Scientist: The target is peptidase C1A, a papain-family protein from Cannabaceae, and the binder is a 93-residue minibinder.

Target sequence: MVGLLLGRGIFTWKDKGILPDVKDQEHSNCCWAIATLSAIEAHHKKATNHEIKLSTQELIDFCPRQENGKGHPRKALEYIIESGVSYADEYPFVGLRDVPTHKPNWTRKYNTSDHYGCVSSIKEMKRVIKDVGPIVASVRGKPFGDVQGSDIYGLGLDESNITGEKEFHAVLLIGYGYDKENDQYYWIVQNSWGKNWGENGYGRVTQNAYIVKPRGWYPVLNV

Starting design: MRRRRPVRFRNPRNRFYYERLMERLAELDRMIEELMRKYKRTDRNYYRQLKLERNFIEYIADYLEEKGDKLTDEEWFALEKVAEDILEFLKRR

Where is the site?

Colleague: It covers a target loop stretch from Arg97 to Asn111 and nearby helical residues, including Phe62, Glu82 and Ser83. The binder meets it with helices 2 and 3. All structures and binding effects here are computed estimates, untested by experiment.

Scientist: Each mutation goes into the incumbent, the best binder so far. Take R44V/Y63M/E75W/A78T. Arg44 grazes target Ile81, Tyr63 hydrogen-bonds to target Asp98 and Val99, and Glu75 and Ala78 touch target Val99 and Thr101, respectively. Is predicted binding better?

Colleague: No, far worse, with no reliable complex. Losing Tyr63's hydrogen bonds or crowding the target loop could contribute, but the four mutations can't be separated.

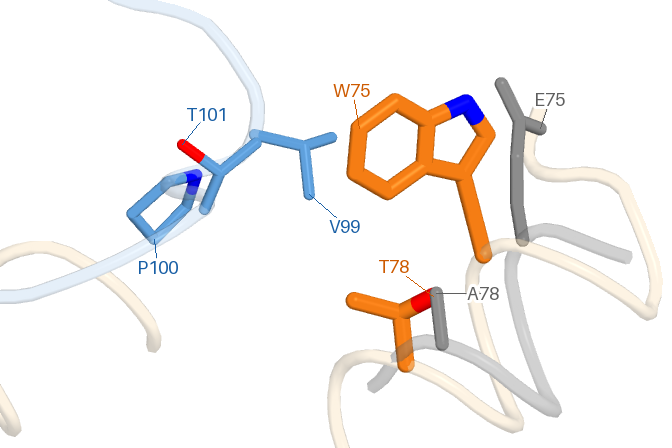
E75W and A78T near target Val99, Pro100 and Thr101, with old side chains gray, new ones orange and target residues blue. The close-ups each come from a single predicted structure, whose polar contacts are dashed; a bond that most other predictions lack is treated as absent in the text.

Scientist: R44Y/E53D/Y63Q/E75W changes three of those positions, plus Glu53, which salt-bridges to target Lys103 and hydrogen-bonds to target Trp106. Tell me what it does to predicted affinity.

Colleague: Lowers it sharply, leaving the binder's position uncertain. Both designs remove Tyr63's ring and put tryptophan at 75, so either is a suspect.

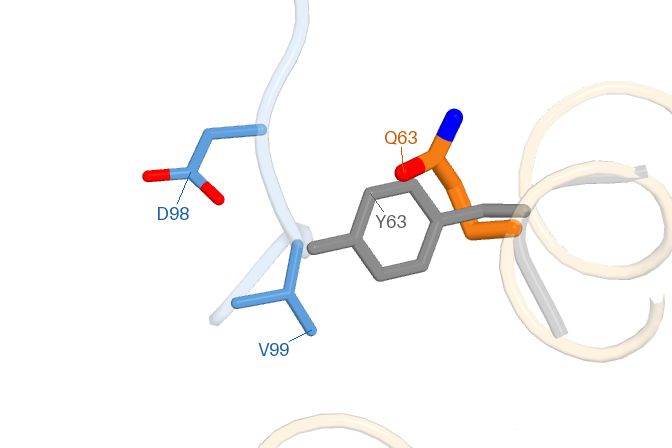
Y63Q overlaid on the incumbent's pose, beside target Asp98 and Val99.

Scientist: E53W/N55Q replaces that same glutamate and Asn55, which only brushes target Phe62. Predict the outcome for complex formation.

Colleague: It is predicted to be strongly disfavoured, and no dependable pose emerges. Tryptophan is bulky and cannot form the salt bridge, a plausible cause, though N55Q may contribute.

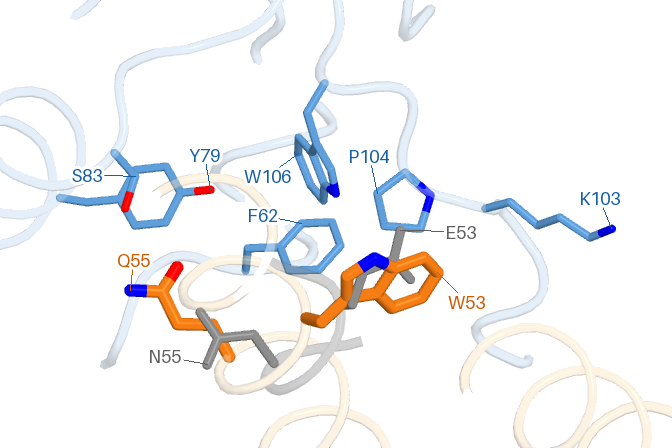
E53W and N55Q among target Phe62, Tyr79, Lys103 and Trp106.

Scientist: Ala78 rests against target Thr101. Does the modelled binder bind better with A78T alone?

Colleague: No, far worse, with no convincing docking. A branched side chain may not fit there, and threonine also suits a helix less than alanine. This mutation could by itself account for the first design's result.

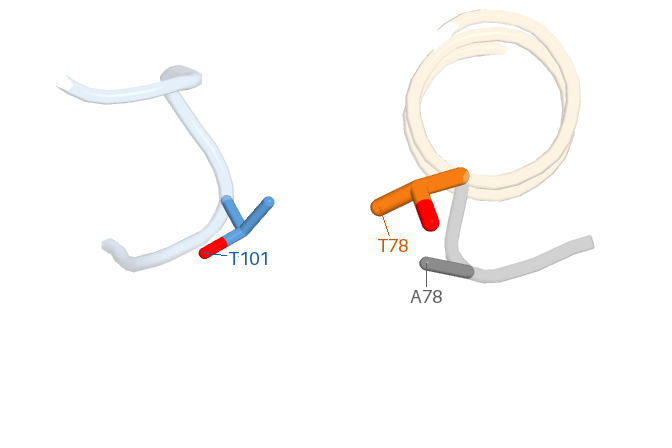
A78T beside target Thr101.

Scientist: Next is L52Q/E75K/A78T/D85Y. Leu52 lies against target Trp106 and Lys109, Asp85 against target Lys103, and Glu75 and Ala78 against the loop as before. What happens to expected affinity?

Colleague: It falls steeply, without a trustworthy pose. Since A78T does that alone, we learn little about its companions.

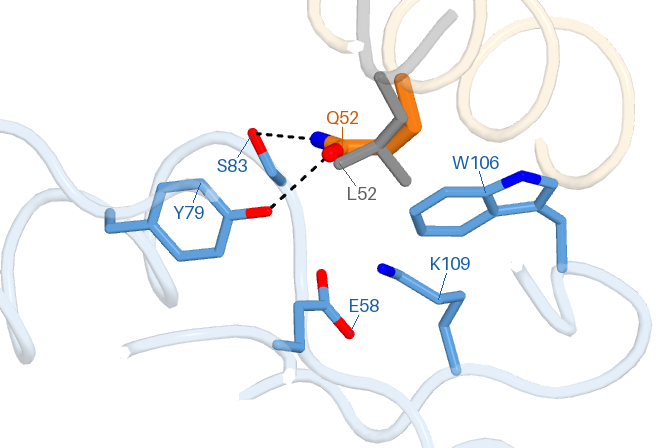
L52Q among target Tyr79, Trp106 and Lys109.

Scientist: L52V/Y63W shortens that leucine and enlarges the tyrosine bonded to target Asp98 and Val99. How does the complex fare?

Colleague: Its formation is predicted to be heavily disfavoured, with no clear arrangement. Valine may fall short of target Trp106, or tryptophan may fit poorly where tyrosine sat.

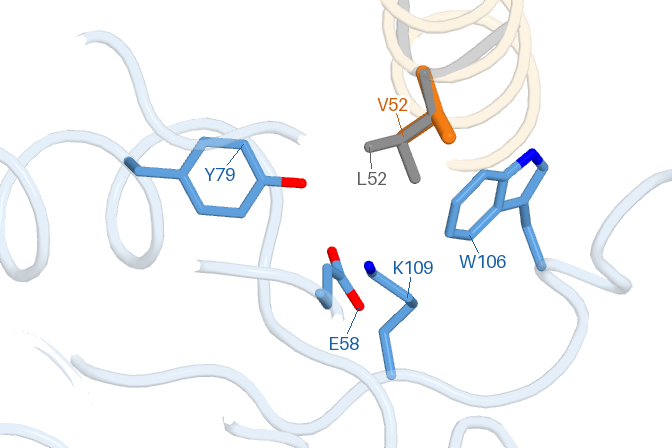
L52V overlaid on the incumbent's pose, near target Trp106 and Lys109.

Scientist: Glu53 links target Lys103 and Trp106. Is binding predicted to improve with just E53D?

Colleague: No, it is about the same, so the incumbent stays. Aspartate keeps both the salt bridge and the hydrogen bond, suggesting that the carboxylate matters more than its reach. Nearby, binder Gln49 loses its hydrogen bond to the target Trp106 backbone, and binder Phe56 its contact with target Lys103.

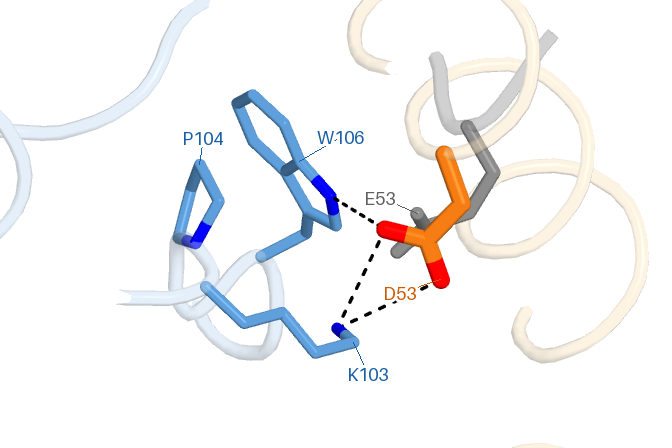
E53D with target Lys103, Pro104 and Trp106.

Scientist: Phe56 nestles among target Phe62, Pro100, Lys103 and Pro104, while Tyr59 meets target Phe62, Arg97 and Pro100. Tell me the computed effect of F56Y/Y59H on affinity.

Colleague: A large drop, with no credible binding mode. Both mutations make a largely hydrophobic contact more polar. Burying a hydroxyl at 56 or shrinking the ring at 59 could be costly.

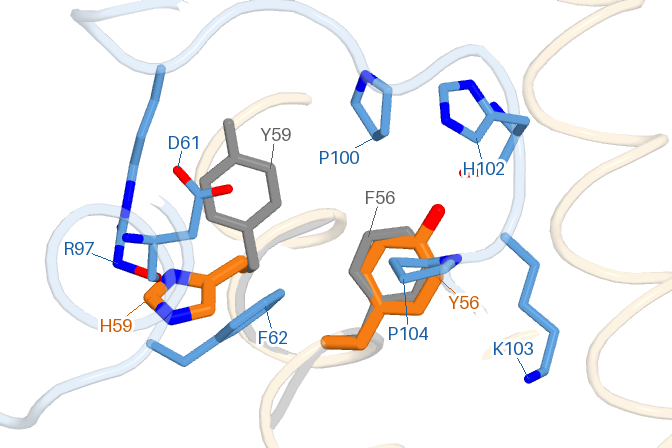
F56Y and Y59H overlaid on the incumbent's pose, around target Phe62, Arg97, Pro100 and Pro104.

Scientist: Predict what A78I, at the alanine facing target Thr101, does to complex formation.

Colleague: It is predicted to be strongly disfavoured, again without a settled pose. Nonpolar isoleucine fares like polar threonine, which points to size or branching as the problem.

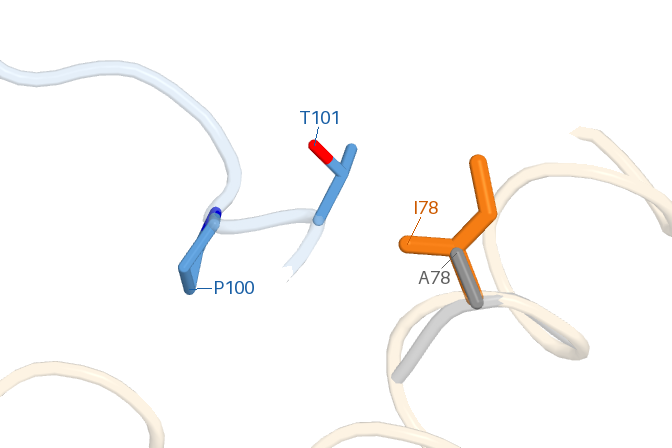
A78I overlaid on the incumbent's pose, beside target Pro100 and Thr101.

Scientist: Glu75 touches target Val99, and Asp85 target Lys103. Does E75Q/D85E bind better in the prediction?

Colleague: Yes, far better, and it becomes the incumbent. Gln75 still touches Val99, while Glu85 reaches target His102 and hydrogen-bonds to the Lys103 backbone. Binder Gln49 gains contact with target Thr107, though its hydrogen bond to target Trp106 goes, as does binder Tyr63's to target Asp98. Removing a charge beside nonpolar Val99 may help, as may the longer reach at 85.

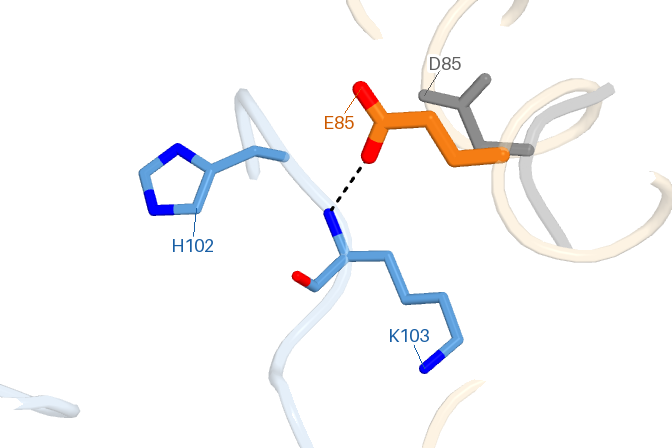
D85E with target His102 and Lys103.

Scientist: In this incumbent, Ala78 only skims target Pro100. What does A78T do to predicted affinity here?

Colleague: Lowers it greatly, and the pose becomes unreliable. So slight a contact doesn't explain that, but a small residue may be needed to let helix 3 approach the loop.

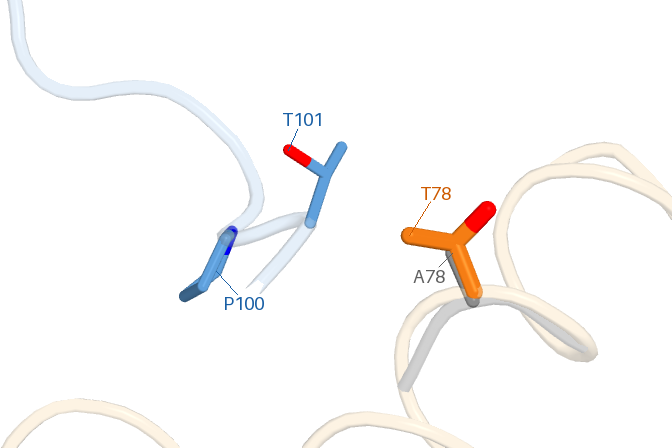
A78T overlaid on the incumbent's pose, near target Pro100 and Thr101.

Scientist: Consider R48E/L52F/Y59N/A78H. Arg48 touches target Ser83 and hydrogen-bonds to target Asn111, and Leu52 meets target Trp106. Tyr59 covers target Asp61, Phe62, Arg97 and Pro100 and bonds to the Asp98 backbone, while Ala78 skims Pro100. What is the outlook for the complex?

Colleague: Formation is predicted to be heavily disfavoured, with no well-defined pose. Reversing a charge near target Glu82, removing the ring at 59 and enlarging residue 78 are all possible causes.

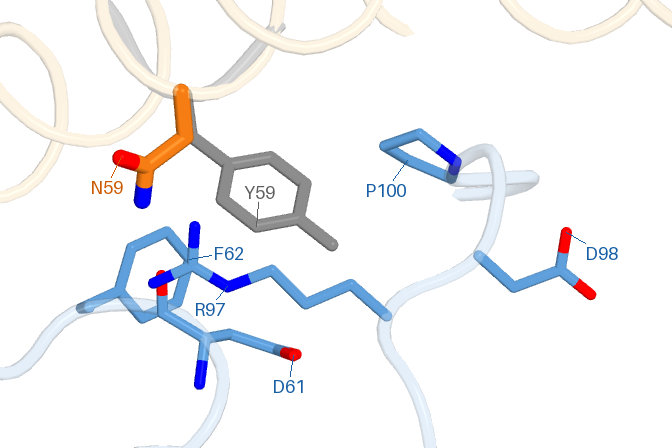
Y59N overlaid on the incumbent's pose, among target Asp61, Phe62, Arg97, Asp98 and Pro100.

Scientist: L52Q/N55Y/Y59F/E85D changes Leu52 and Tyr59 again, along with Asn55, barely at target Phe62, and Glu85, on target His102 and Lys103. Is modelled binding better?

Colleague: Yes, better, making this the incumbent. Gln52 stays against target Trp106 and adds hydrogen bonds to target Tyr79 and Lys109, so an amide seems to suit that partly polar spot. Tyr55 lightly touches target Phe62, Tyr79, Glu82 and Ser83. Phe59 keeps the ring's packing without the hydrogen bond, and Asp85 retains only its packing on Lys103. No single mutation can take the credit, but glutamate at 85 appears dispensable.

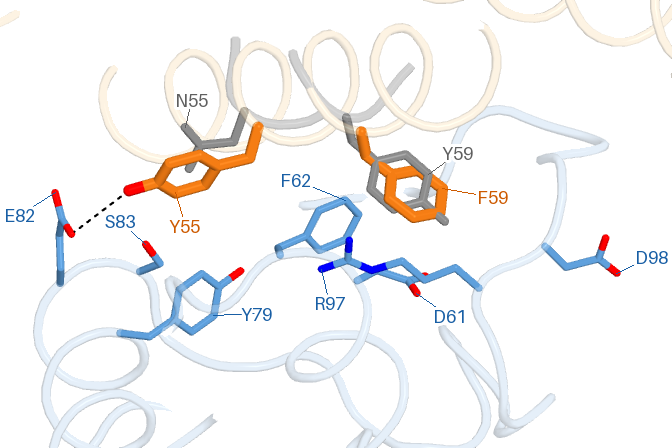
Y59F and N55Y with target Phe62, Tyr79, Glu82, Ser83 and Arg97.

Scientist: Phe56 now contacts target Phe62, Pro100, Lys103, Pro104 and Trp106. Tell me how F56N affects expected affinity.

Colleague: It lowers it drastically, leaving no believable complex. A small polar amide probably cannot fill the hydrophobic space among those rings.

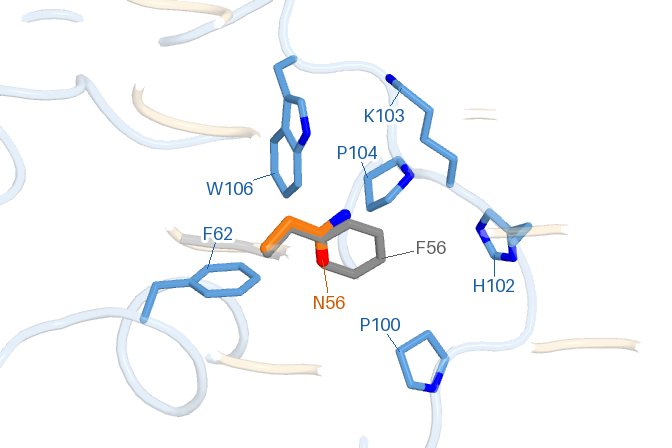
F56N overlaid on the incumbent's pose, amid target Phe62, Pro100, Pro104 and Trp106.

Scientist: Lys51 forms a salt bridge with target Glu82. Predict the effect of K51R on complex formation.

Colleague: It is predicted to be favoured, so this becomes the incumbent. Arg51 keeps the bridge, packs against Glu82 and hydrogen-bonds to its backbone. The broad guanidinium group probably helps by engaging side chain and backbone together.

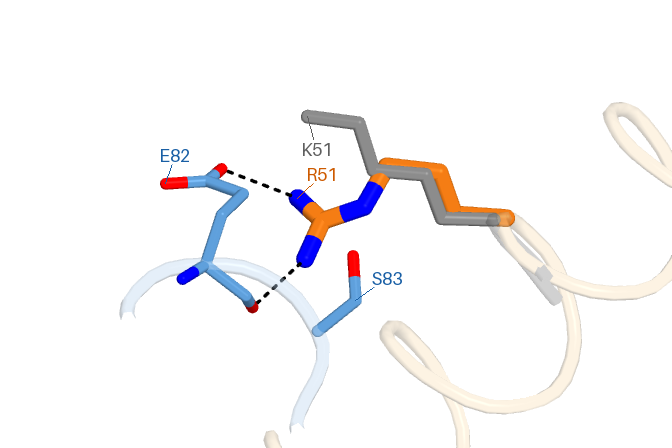
K51R beside target Glu82 and Ser83.

Scientist: Glu53 still pairs with target Lys103 and Trp106, and Phe89 leans on that lysine. Does E53M/F89V improve predicted binding?

Colleague: No, it is far worse. Met53 touches Trp106 but loses the salt bridge and hydrogen bond, and Val89 has no steady target contact. Binder Arg48 also loses its hydrogen bond to target Ser83. Stripping two partners from Lys103 probably outweighs the new packing elsewhere, such as binder Ile86 on target Trp106.

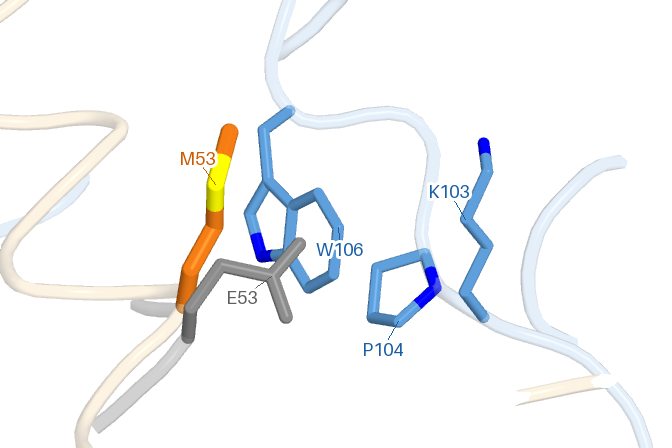
E53M with target Lys103, Pro104 and Trp106.

Scientist: Which design is best overall?

Colleague: The one carrying K51R/L52Q/N55Y/Y59F/E75Q, with residue 85 back to aspartate. It is predicted to bind far better than the start, with a confidently modelled interface.

Final design: MRRRRPVRFRNPRNRFYYERLMERLAELDRMIEELMRKYKRTDRNYYRQLRQERYFIEFIADYLEEKGDKLTDEQWFALEKVAEDILEFLKRR

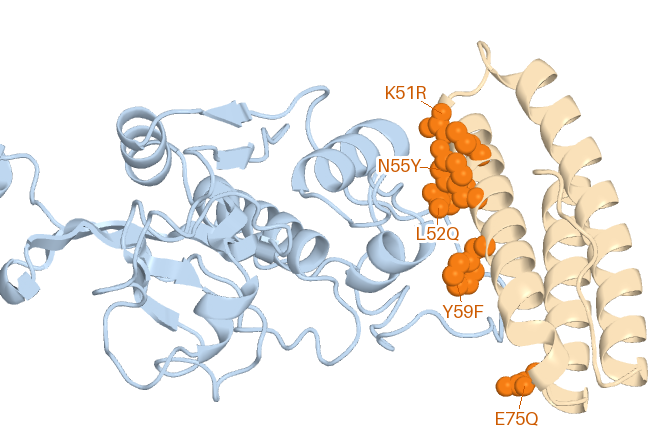
The final complex, with the target pale blue, the binder pale orange and side chains that differ from the start as orange spheres.

Scientist: So what does this target want from a binder?

Colleague: The predictions favor an aromatic centre on helix 2, with Phe56 and a phenylalanine or tyrosine at 59 covering target Phe62 and Pro100. Around it they favor polar partners: arginine at 51 for target Glu82, Arg48 for target Ser83 and Asn111, and a carboxylate at 53 for target Lys103 and Trp106. Binder Val82, Asp85, Ile86 and Phe89 also surround that lysine.

The best model has Gln52 and Tyr55 meeting target Tyr79, and Tyr63 and Gln75 against target Val99, although those positions only ever change alongside others. The clearest things to avoid are branched residues in place of Ala78 and a small polar residue at 56. Removing the acid at 53 or replacing Tyr63 also looks risky, on evidence from combined mutations alone.